Engineer: What is the target, and where does the binder sit?

Analyst: It is a halobacterial output domain-containing protein from Halobacteria, possibly just one domain of it. The site comprises a strand, a helical stretch and nearby loops. All structures and binding effects here are computed, not measured.

Engineer: The target sequence is: MTFNRETGTYWAEFDGCALQPAVAVVYAVAEASQTDPLSLPPLQSVLDAEALNALVETNKNSQSQTDITVSFEYADHHVVLKEHGRIVITPPSAENR

The starting minibinder, 91 residues long, is: SPEKPVLEILFRIEKNGKNFSIKVRIIKKKDKDGIIYYEAIIEADGEVKKFVYKPSEKERKKLKEDGILPSAVGIKYILLDILKLILLLLN

Computed backbone of the complex, before any changes:
């Protein structure tokens, strides 16, 4: 996982053959926030993890060129899931006041 | 002020030498009685379609008793409908 200082975002990649996208999101947010993945709120409280995984798997199996970008809020982080197993995470701003 | 989507999905599809895109935004809304519902806005080739998930009173009561957030259920139904649409476009 790499921090991009120009955008203030964390960048991660996962192997979609080895890891389901929903699990990869949880691990990436846990690493970005330096917390135990088991202490995070369940991803299922925000969106259906099985539906997210199915959406990404449909893209992999297509004979057409299809790129999918999914973005949502999870555990106070903005999460962007891109093609080829890329995840971009924007941490919460510490600004509040 | 404009409502921020709780989920945004962009599909870029190339088939038979043609490129097209589908943008889906899911927005949390509240009706005049304070009932939360979800609207999916699907934009494709300059056309816009809307789908709405609004739980019934019975469904809201059951979700509250089970400790399940309506947002998780609303997003699930909309994602399933989007998957059906994508499968039609890919075939």
């Amino acid at each position: 996982m790499t921090f991009n200082r120009e955008t203030g975002t964390y960048w991660a990649e996962f192997d979609g053959c080895a890891l389901q996208p929903a699990v990869a999101v949880v691990y990436a947010v846990a690493e970005a926030s330096q917390t135990d993945p088991l202490s995070l709120p369940p991803l299922q409280s925000v969106l259906d993890a099985e539906a997210l995984n199915a959406l990404v798997e449909t893209n992999k199996n297509s004979q057409s060129q299809t790129d999918i970008t999914v973005s949502f809020e999870y555990a106070d982080h903005h999460v962007v899931l891109k093609e080829h197993g890329r995840i971009v995470i924007t941490p919460p701003s510490a600004e509040n006041r | 002020s404009p409502e921020k989507p709780v989920l945004e999905i962009l599909f870029r599809i190339e088939k038979n030498g043609k490129n097209f895109s589908i943008k889906v935004r899911i927005i949390k809304k509240k009706d005049k009685d304070g009932i939360i519902y979800y609207e999916a806005i699907i934009e494709a080739d300059g056309e816009v379609k809307k789908f709405v998930y609004k739980p019934s009173e019975k469904e809201r009561k059951k979700l509250k008793e089970d400790g399940i957030l309506p947002s998780a259920v609303g997003i699930k139904y909309i994602l399933l409908d989007i998957l059906k649409l994508i499968l039609l476009l890919l075939n």

How do they meet?

Analyst: The binder's first strand pairs with the target's strand through backbone hydrogen bonds from Glu8, Leu10, Arg12 and Glu14. The binder's Leu7, Ile9, Phe11 and Ile13 supply side-chain packing, while its second helix lies against the target from Leu47 to Leu55.

Engineer: What does the binder replacement I9E do?

Analyst: It is expected to hurt. Binder Ile9 rests against target Leu55 and Val70, and with glutamate no reliable binding arrangement emerges. Burying a charge among those nonpolar side chains is probably costly.

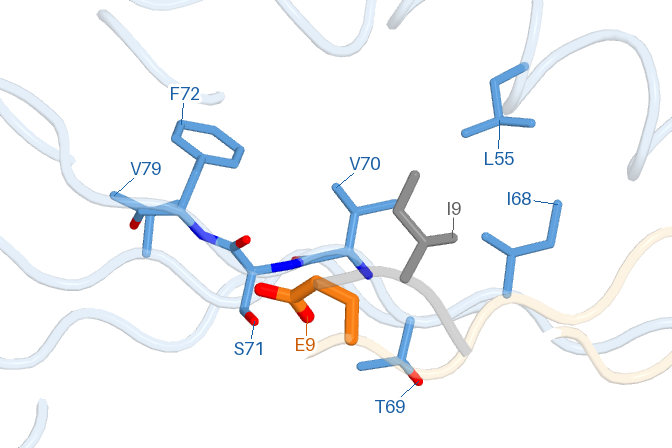
I9E is shown near target Leu55 and Val70, with the old side chain gray, the new one orange and target residues blue. Here and below, any dashes link polar atoms that lie close in one sampled model; the description keeps to bonds found in a majority of the models.

Engineer: And L83I, in the second helix?

Analyst: Predicted binding is about unchanged. The side chain keeps target Leu55 and trades Ala54 for Thr58, so either hydrophobic shape seems acceptable. Leucine stays.

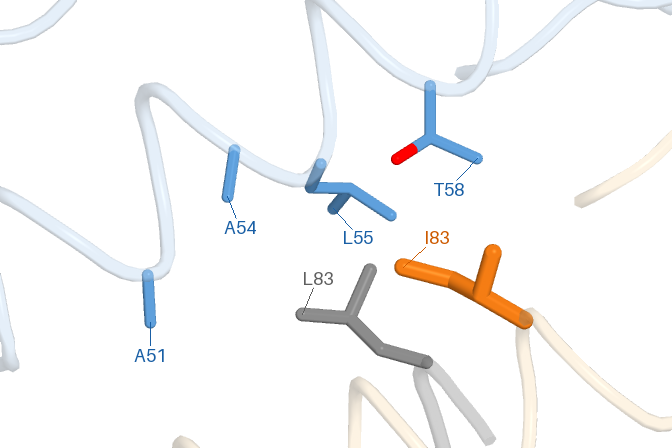
L83I appears beside target Ala54, Leu55 and Thr58.

Engineer: What about V6E, E8K and G74V together?

Analyst: They are expected to hurt. Originally, binder Val6 only grazes the target strand, Glu8 bonds with target Ser71, and Gly74 has no lasting contact. The variant cannot be placed confidently, and no single replacement can be blamed.

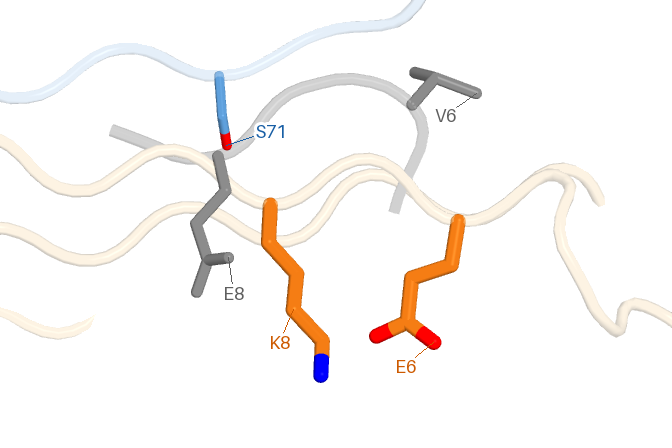
E8K and V6E are drawn with target Ser71.

Engineer: How do A72S and L90N fare?

Analyst: They should make little difference. Both positions go from glancing contact to packing, binder Ser72 against target Asp48 and binder Asn90 against target Ser64, while binder Glu8 loses a hydrogen bond to target Ser71. Neither is kept.

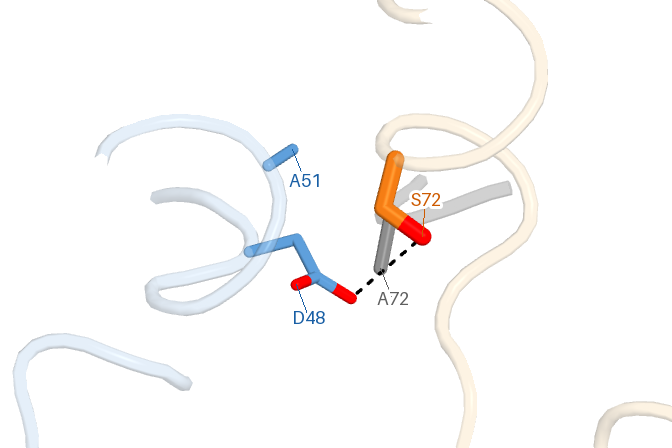
A72S is shown with target Asp48 and Ala51.

Engineer: What happens with F11V, in the first strand?

Analyst: It is expected to help greatly, giving the best design so far. Phenylalanine touches target Leu55 and Ile68, whereas valine touches only Ile68, and binder Glu8 again loses a bond to target Ser71. These losses don't explain the gain. Valine may fit more easily, and its branched shape generally favors strands.

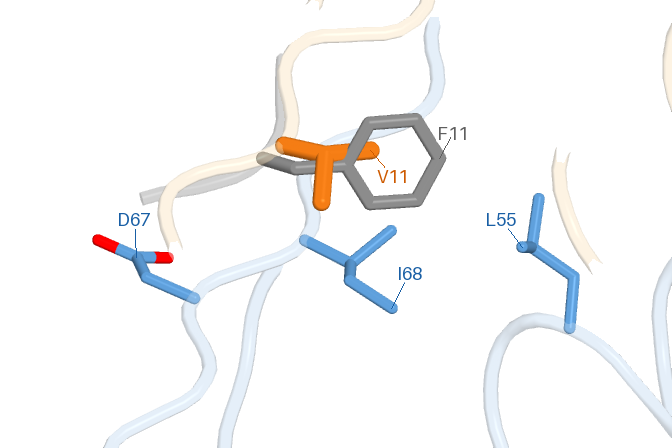
F11V appears near target Leu55 and Ile68.

Engineer: Building on Val11, what of E14W, L79Y and L83A?

Analyst: The combination is expected to hurt. Binder Trp14 keeps the backbone bond to target Gln65 and adds packing there. Binder Tyr79 leaves target Ala51 for Ala54 and Leu55, bonding to Ala54's backbone, while binder Ala83 loses leucine's contact with Ala54. The helix may sit less well, though the effects can't be separated.

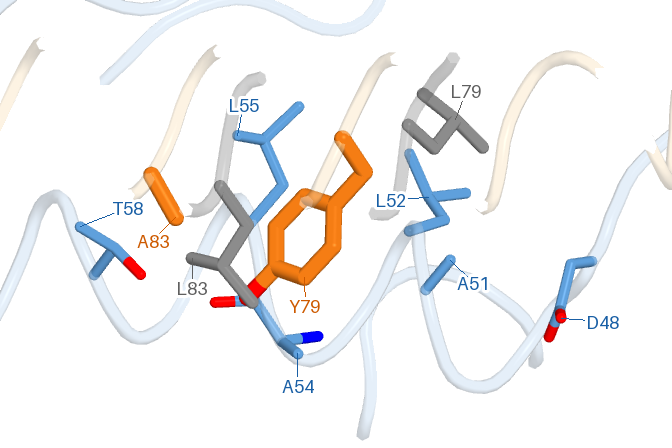
L79Y and L83A are drawn with target Ala51, Ala54 and Leu55.

Engineer: And E8T with I9T?

Analyst: This pair is also expected to hurt. Binder Thr8 still pairs with target Ser71, but binder Thr9 only brushes target Leu55 and Val70. Taken with I9E, this suggests position 9 needs a substantial hydrophobic side chain.

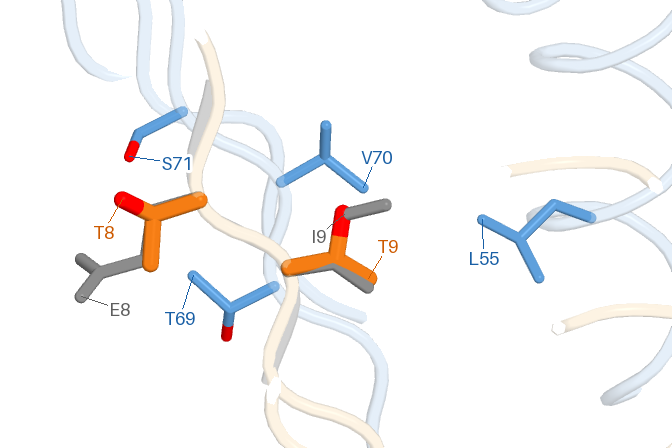
I9T and E8T appear with target Leu55, Val70 and Ser71.

Engineer: What about V11F, E14I and L90I?

Analyst: They are expected to hurt. Binder Phe11 regains target Leu55, binder Ile14 keeps its backbone pairing, and position 90 gives up target Ser62 for a faint touch on Ser64. Given the F11V trial, phenylalanine is the likeliest cause.

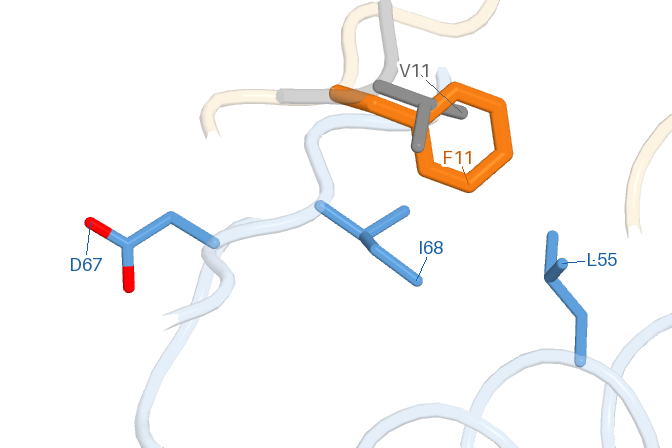
V11F is shown beside target Leu55 and Ile68.

Engineer: Does L10R matter?

Analyst: It is predicted to be neutral, and is not kept. Both residues bond to target Thr69 through the backbone, which probably explains the tolerance.

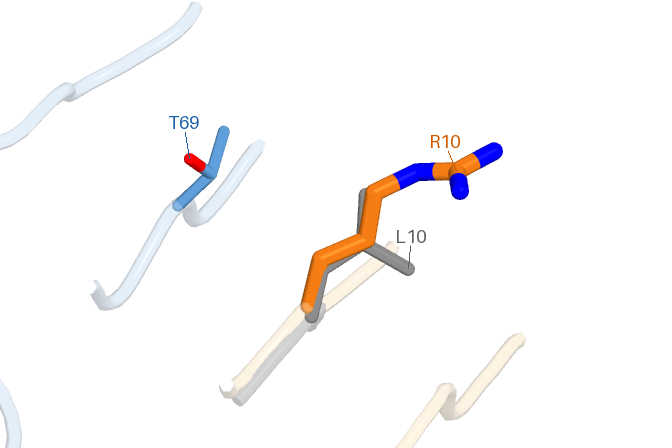
L10R is drawn with target Thr69.

Engineer: How about V11H and R12V?

Analyst: These are expected to hurt badly. Binder His11 keeps target Ile68 and adds a hydrogen bond to Asn59, while binder Val12 preserves the pairing with target Asp67. Binder Leu83 moves from target Ala54 to Thr58. The contacts offer no clear cause, but a polar ring may suit position 11 poorly.

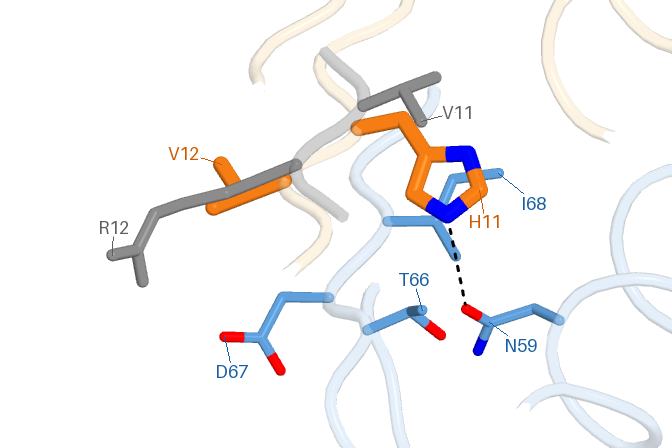
V11H and R12V appear with target Asn59, Asp67 and Ile68.

Engineer: And L10K, I13E and L90M?

Analyst: Little change is expected, so none carries forward. Binder Lys10 keeps the pairing with target Thr69. Position 13, only lightly engaged beforehand, now hydrogen-bonds to target Ser64, and position 90 exchanges target Ser62 for Thr58 and Thr66. This end of the interface seems permissive.

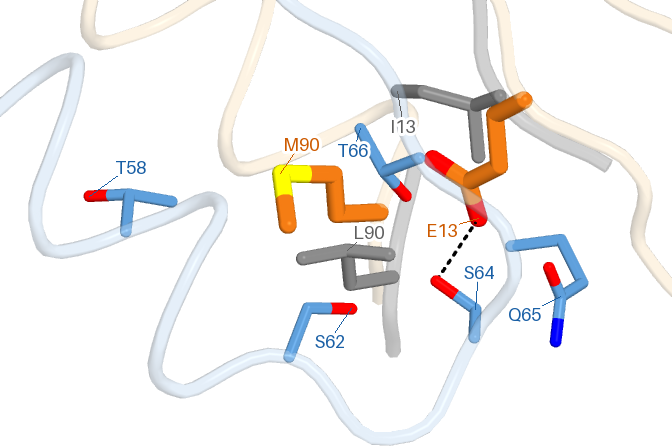
L90M and I13E are shown with target Thr58, Ser64 and Thr66.

Engineer: What do E8K, R12E and A72S do?

Analyst: They are expected to hurt severely. Beforehand, those positions meet target Ser71, Asp67 and Val46 respectively; afterwards, the binder has no dependable placement. Repulsion between binder Glu12 and target Asp67 is plausible, but this trial doesn't isolate it.

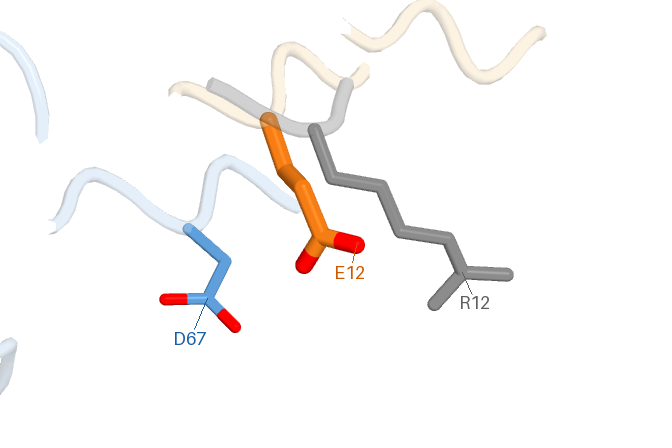
R12E is drawn beside target Asp67.

Engineer: What about L69T, S71Q and L90I?

Analyst: Together they are expected to help a great deal, and all join Val11 in the best design so far. In the binder's loop, Thr69 packs against target Ser45 and bonds to its backbone, replacing a backbone-to-backbone bond. Binder Gln71 reaches the backbone of target Val46, where serine had no stable contact. Position 90 moves from target Ser62 to Ser64, and binder Ala72 and Leu83 gain target Leu47 and Leu55 respectively. The polar replacements may anchor the start of the helix.

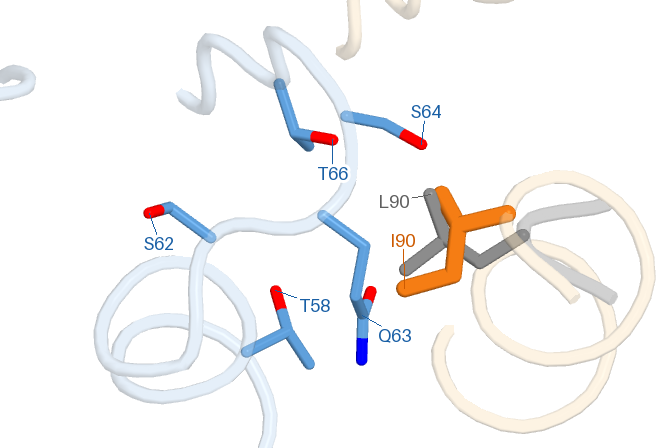
L90I appears near target Ser62 and Ser64.

Engineer: On that design, how do E8R and A72S fare?

Analyst: They are expected to help, and both are kept. Binder Arg8 retains the pairing with target Ser71, binder Ser72 stays against target Leu47, and binder Lys4 gains contact with target Glu73. More positive charge near that glutamate may be favorable, although both combinations containing E8K did poorly, so the credit is uncertain.

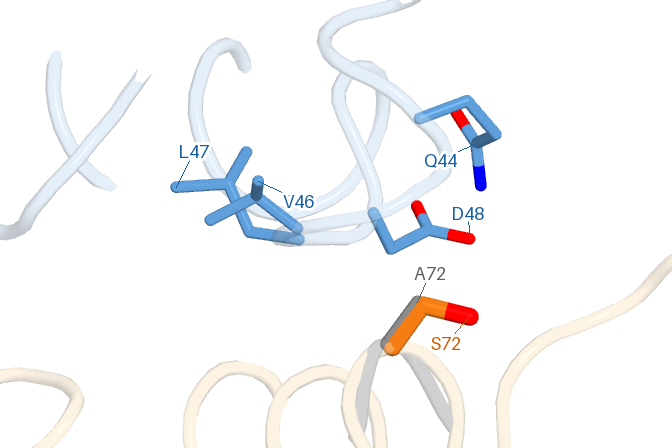
A72S is shown with target Val46, Leu47 and Asp48.

Engineer: And Q71E alone?

Analyst: It is expected to hurt sharply. The bond to target Val46 disappears, along with packing on target Ser45, Leu47 and Glu73. Glutamine's amide can donate a hydrogen bond to a backbone carbonyl and charged glutamate cannot, which probably accounts for the drop.

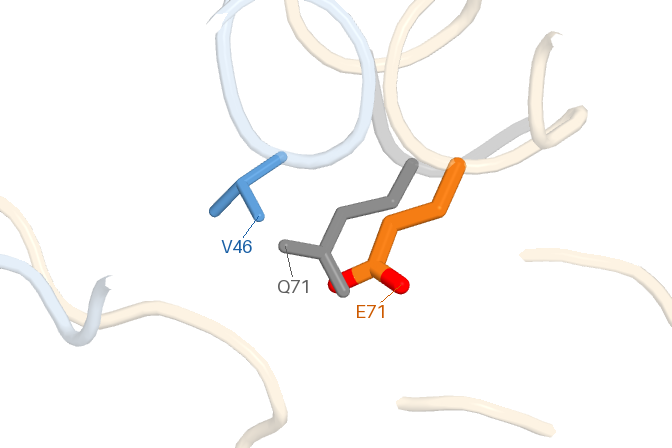
Q71E is drawn with target Val46.

Engineer: What happens with L10E and L79M?

Analyst: The pair is expected to hurt considerably. The strand pairing slips, so binder position 10 bonds to target Ser71 instead of Thr69, which binder Arg12 takes over. Binder Leu7 loses target Val70 and Phe72. Binder Met79 keeps target Ala51 but swaps Leu52 for Leu47 and Asp48. Either replacement could drive the shift.

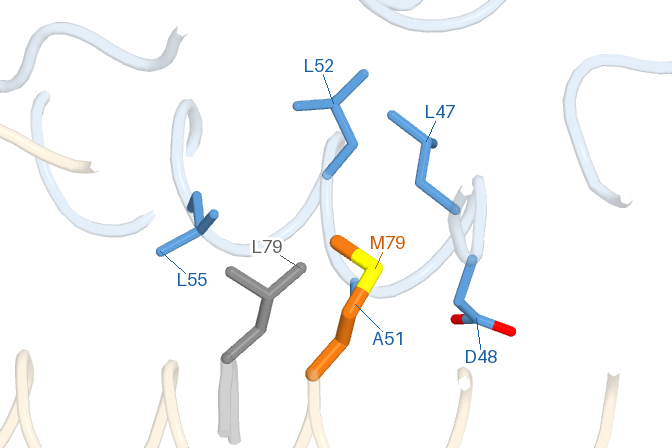
L79M appears with target Leu47, Asp48, Ala51 and Leu52.

Engineer: How about V11N with Q71Y?

Analyst: They are expected to hurt greatly. Binder Val11 packs against target Ile68 and binder Gln71 bonds to target Val46, but the variant yields no trustworthy complex. Asparagine may be too polar and tyrosine the wrong shape.

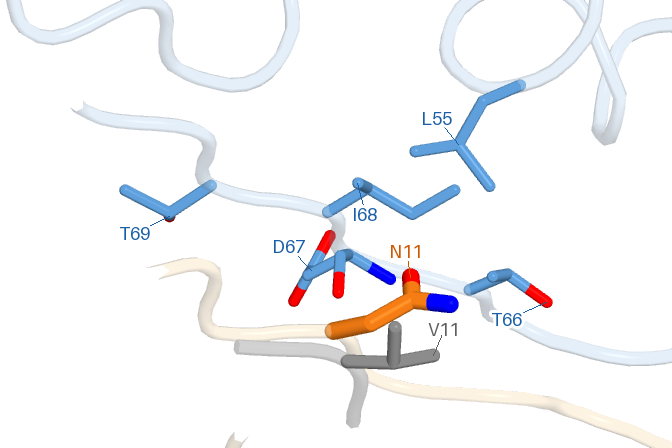
V11N is shown near target Leu55 and Ile68.

Engineer: And L79Y by itself?

Analyst: It is expected to hurt a great deal. Tyrosine keeps target Ala51 but trades Leu52 for Leu55. Binder Ser72 gains a bond to target Gln44 yet loses Leu47, binder Thr69 loses its bond to target Ser45, and binder Leu83 leaves target Ala54. The bulky ring probably unsettles the helix.

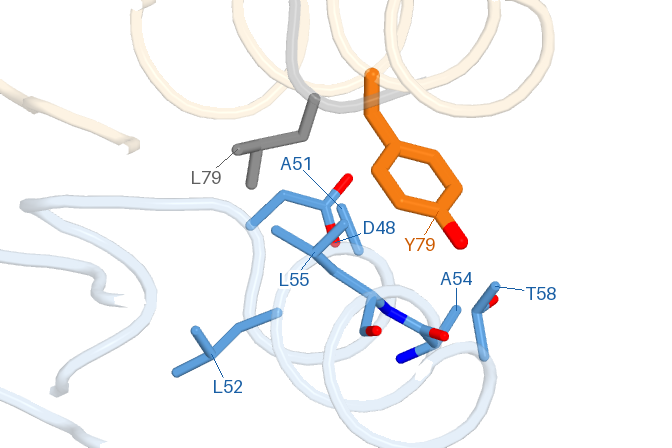
L79Y is drawn with target Ala51, Leu52 and Leu55.

Engineer: Which design is best overall?

Analyst: The one carrying E8R, F11V, L69T, S71Q, A72S and L90I. It is predicted to bind far better than the start, with a confidently modelled interface.

Its sequence is: SPEKPVLRILVRIEKNGKNFSIKVRIIKKKDKDGIIYYEAIIEADGEVKKFVYKPSEKERKKLKEDGITPQSVGIKYILLDILKLILLLIN

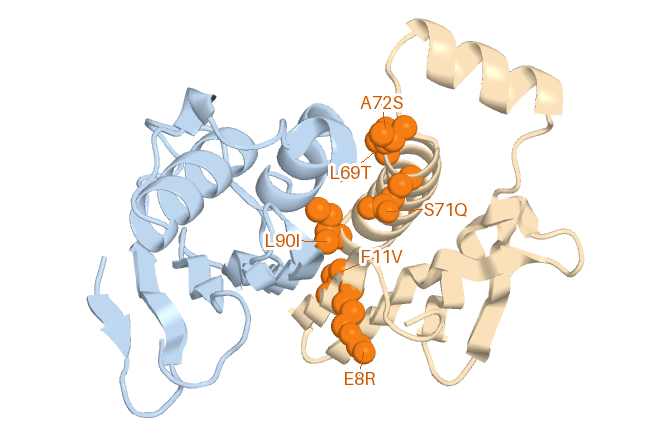
The whole final complex shows the target pale blue, the binder pale orange and side chains changed from the start as orange spheres.

Engineer: So what does this target want from a binder?

Analyst: The predictions favor a strand whose positions 8, 10, 12 and 14 pair with the backbone of target Ser71, Thr69, Asp67 and Gln65. Between them, they favor branched hydrophobic residues: binder Ile9 against target Leu55 and Val70, and compact binder Val11 against target Ile68. Along the helix, binder Ile75, Leu79 and Leu83 cover the target's nonpolar surface, with isoleucine also acceptable at 83. Near the helix's start, neutral hydrogen-bonding residues, binder Thr69 and especially Gln71, engage the backbone of target Ser45 and Val46.

The predictions disfavor glutamate at binder positions 9 and 71, phenylalanine at 11 and tyrosine at 79. Combined replacements also caution against threonine at 9, polar residues at 11 and glutamate at 10 or 12. Throughout, fit appears to matter more than added contact.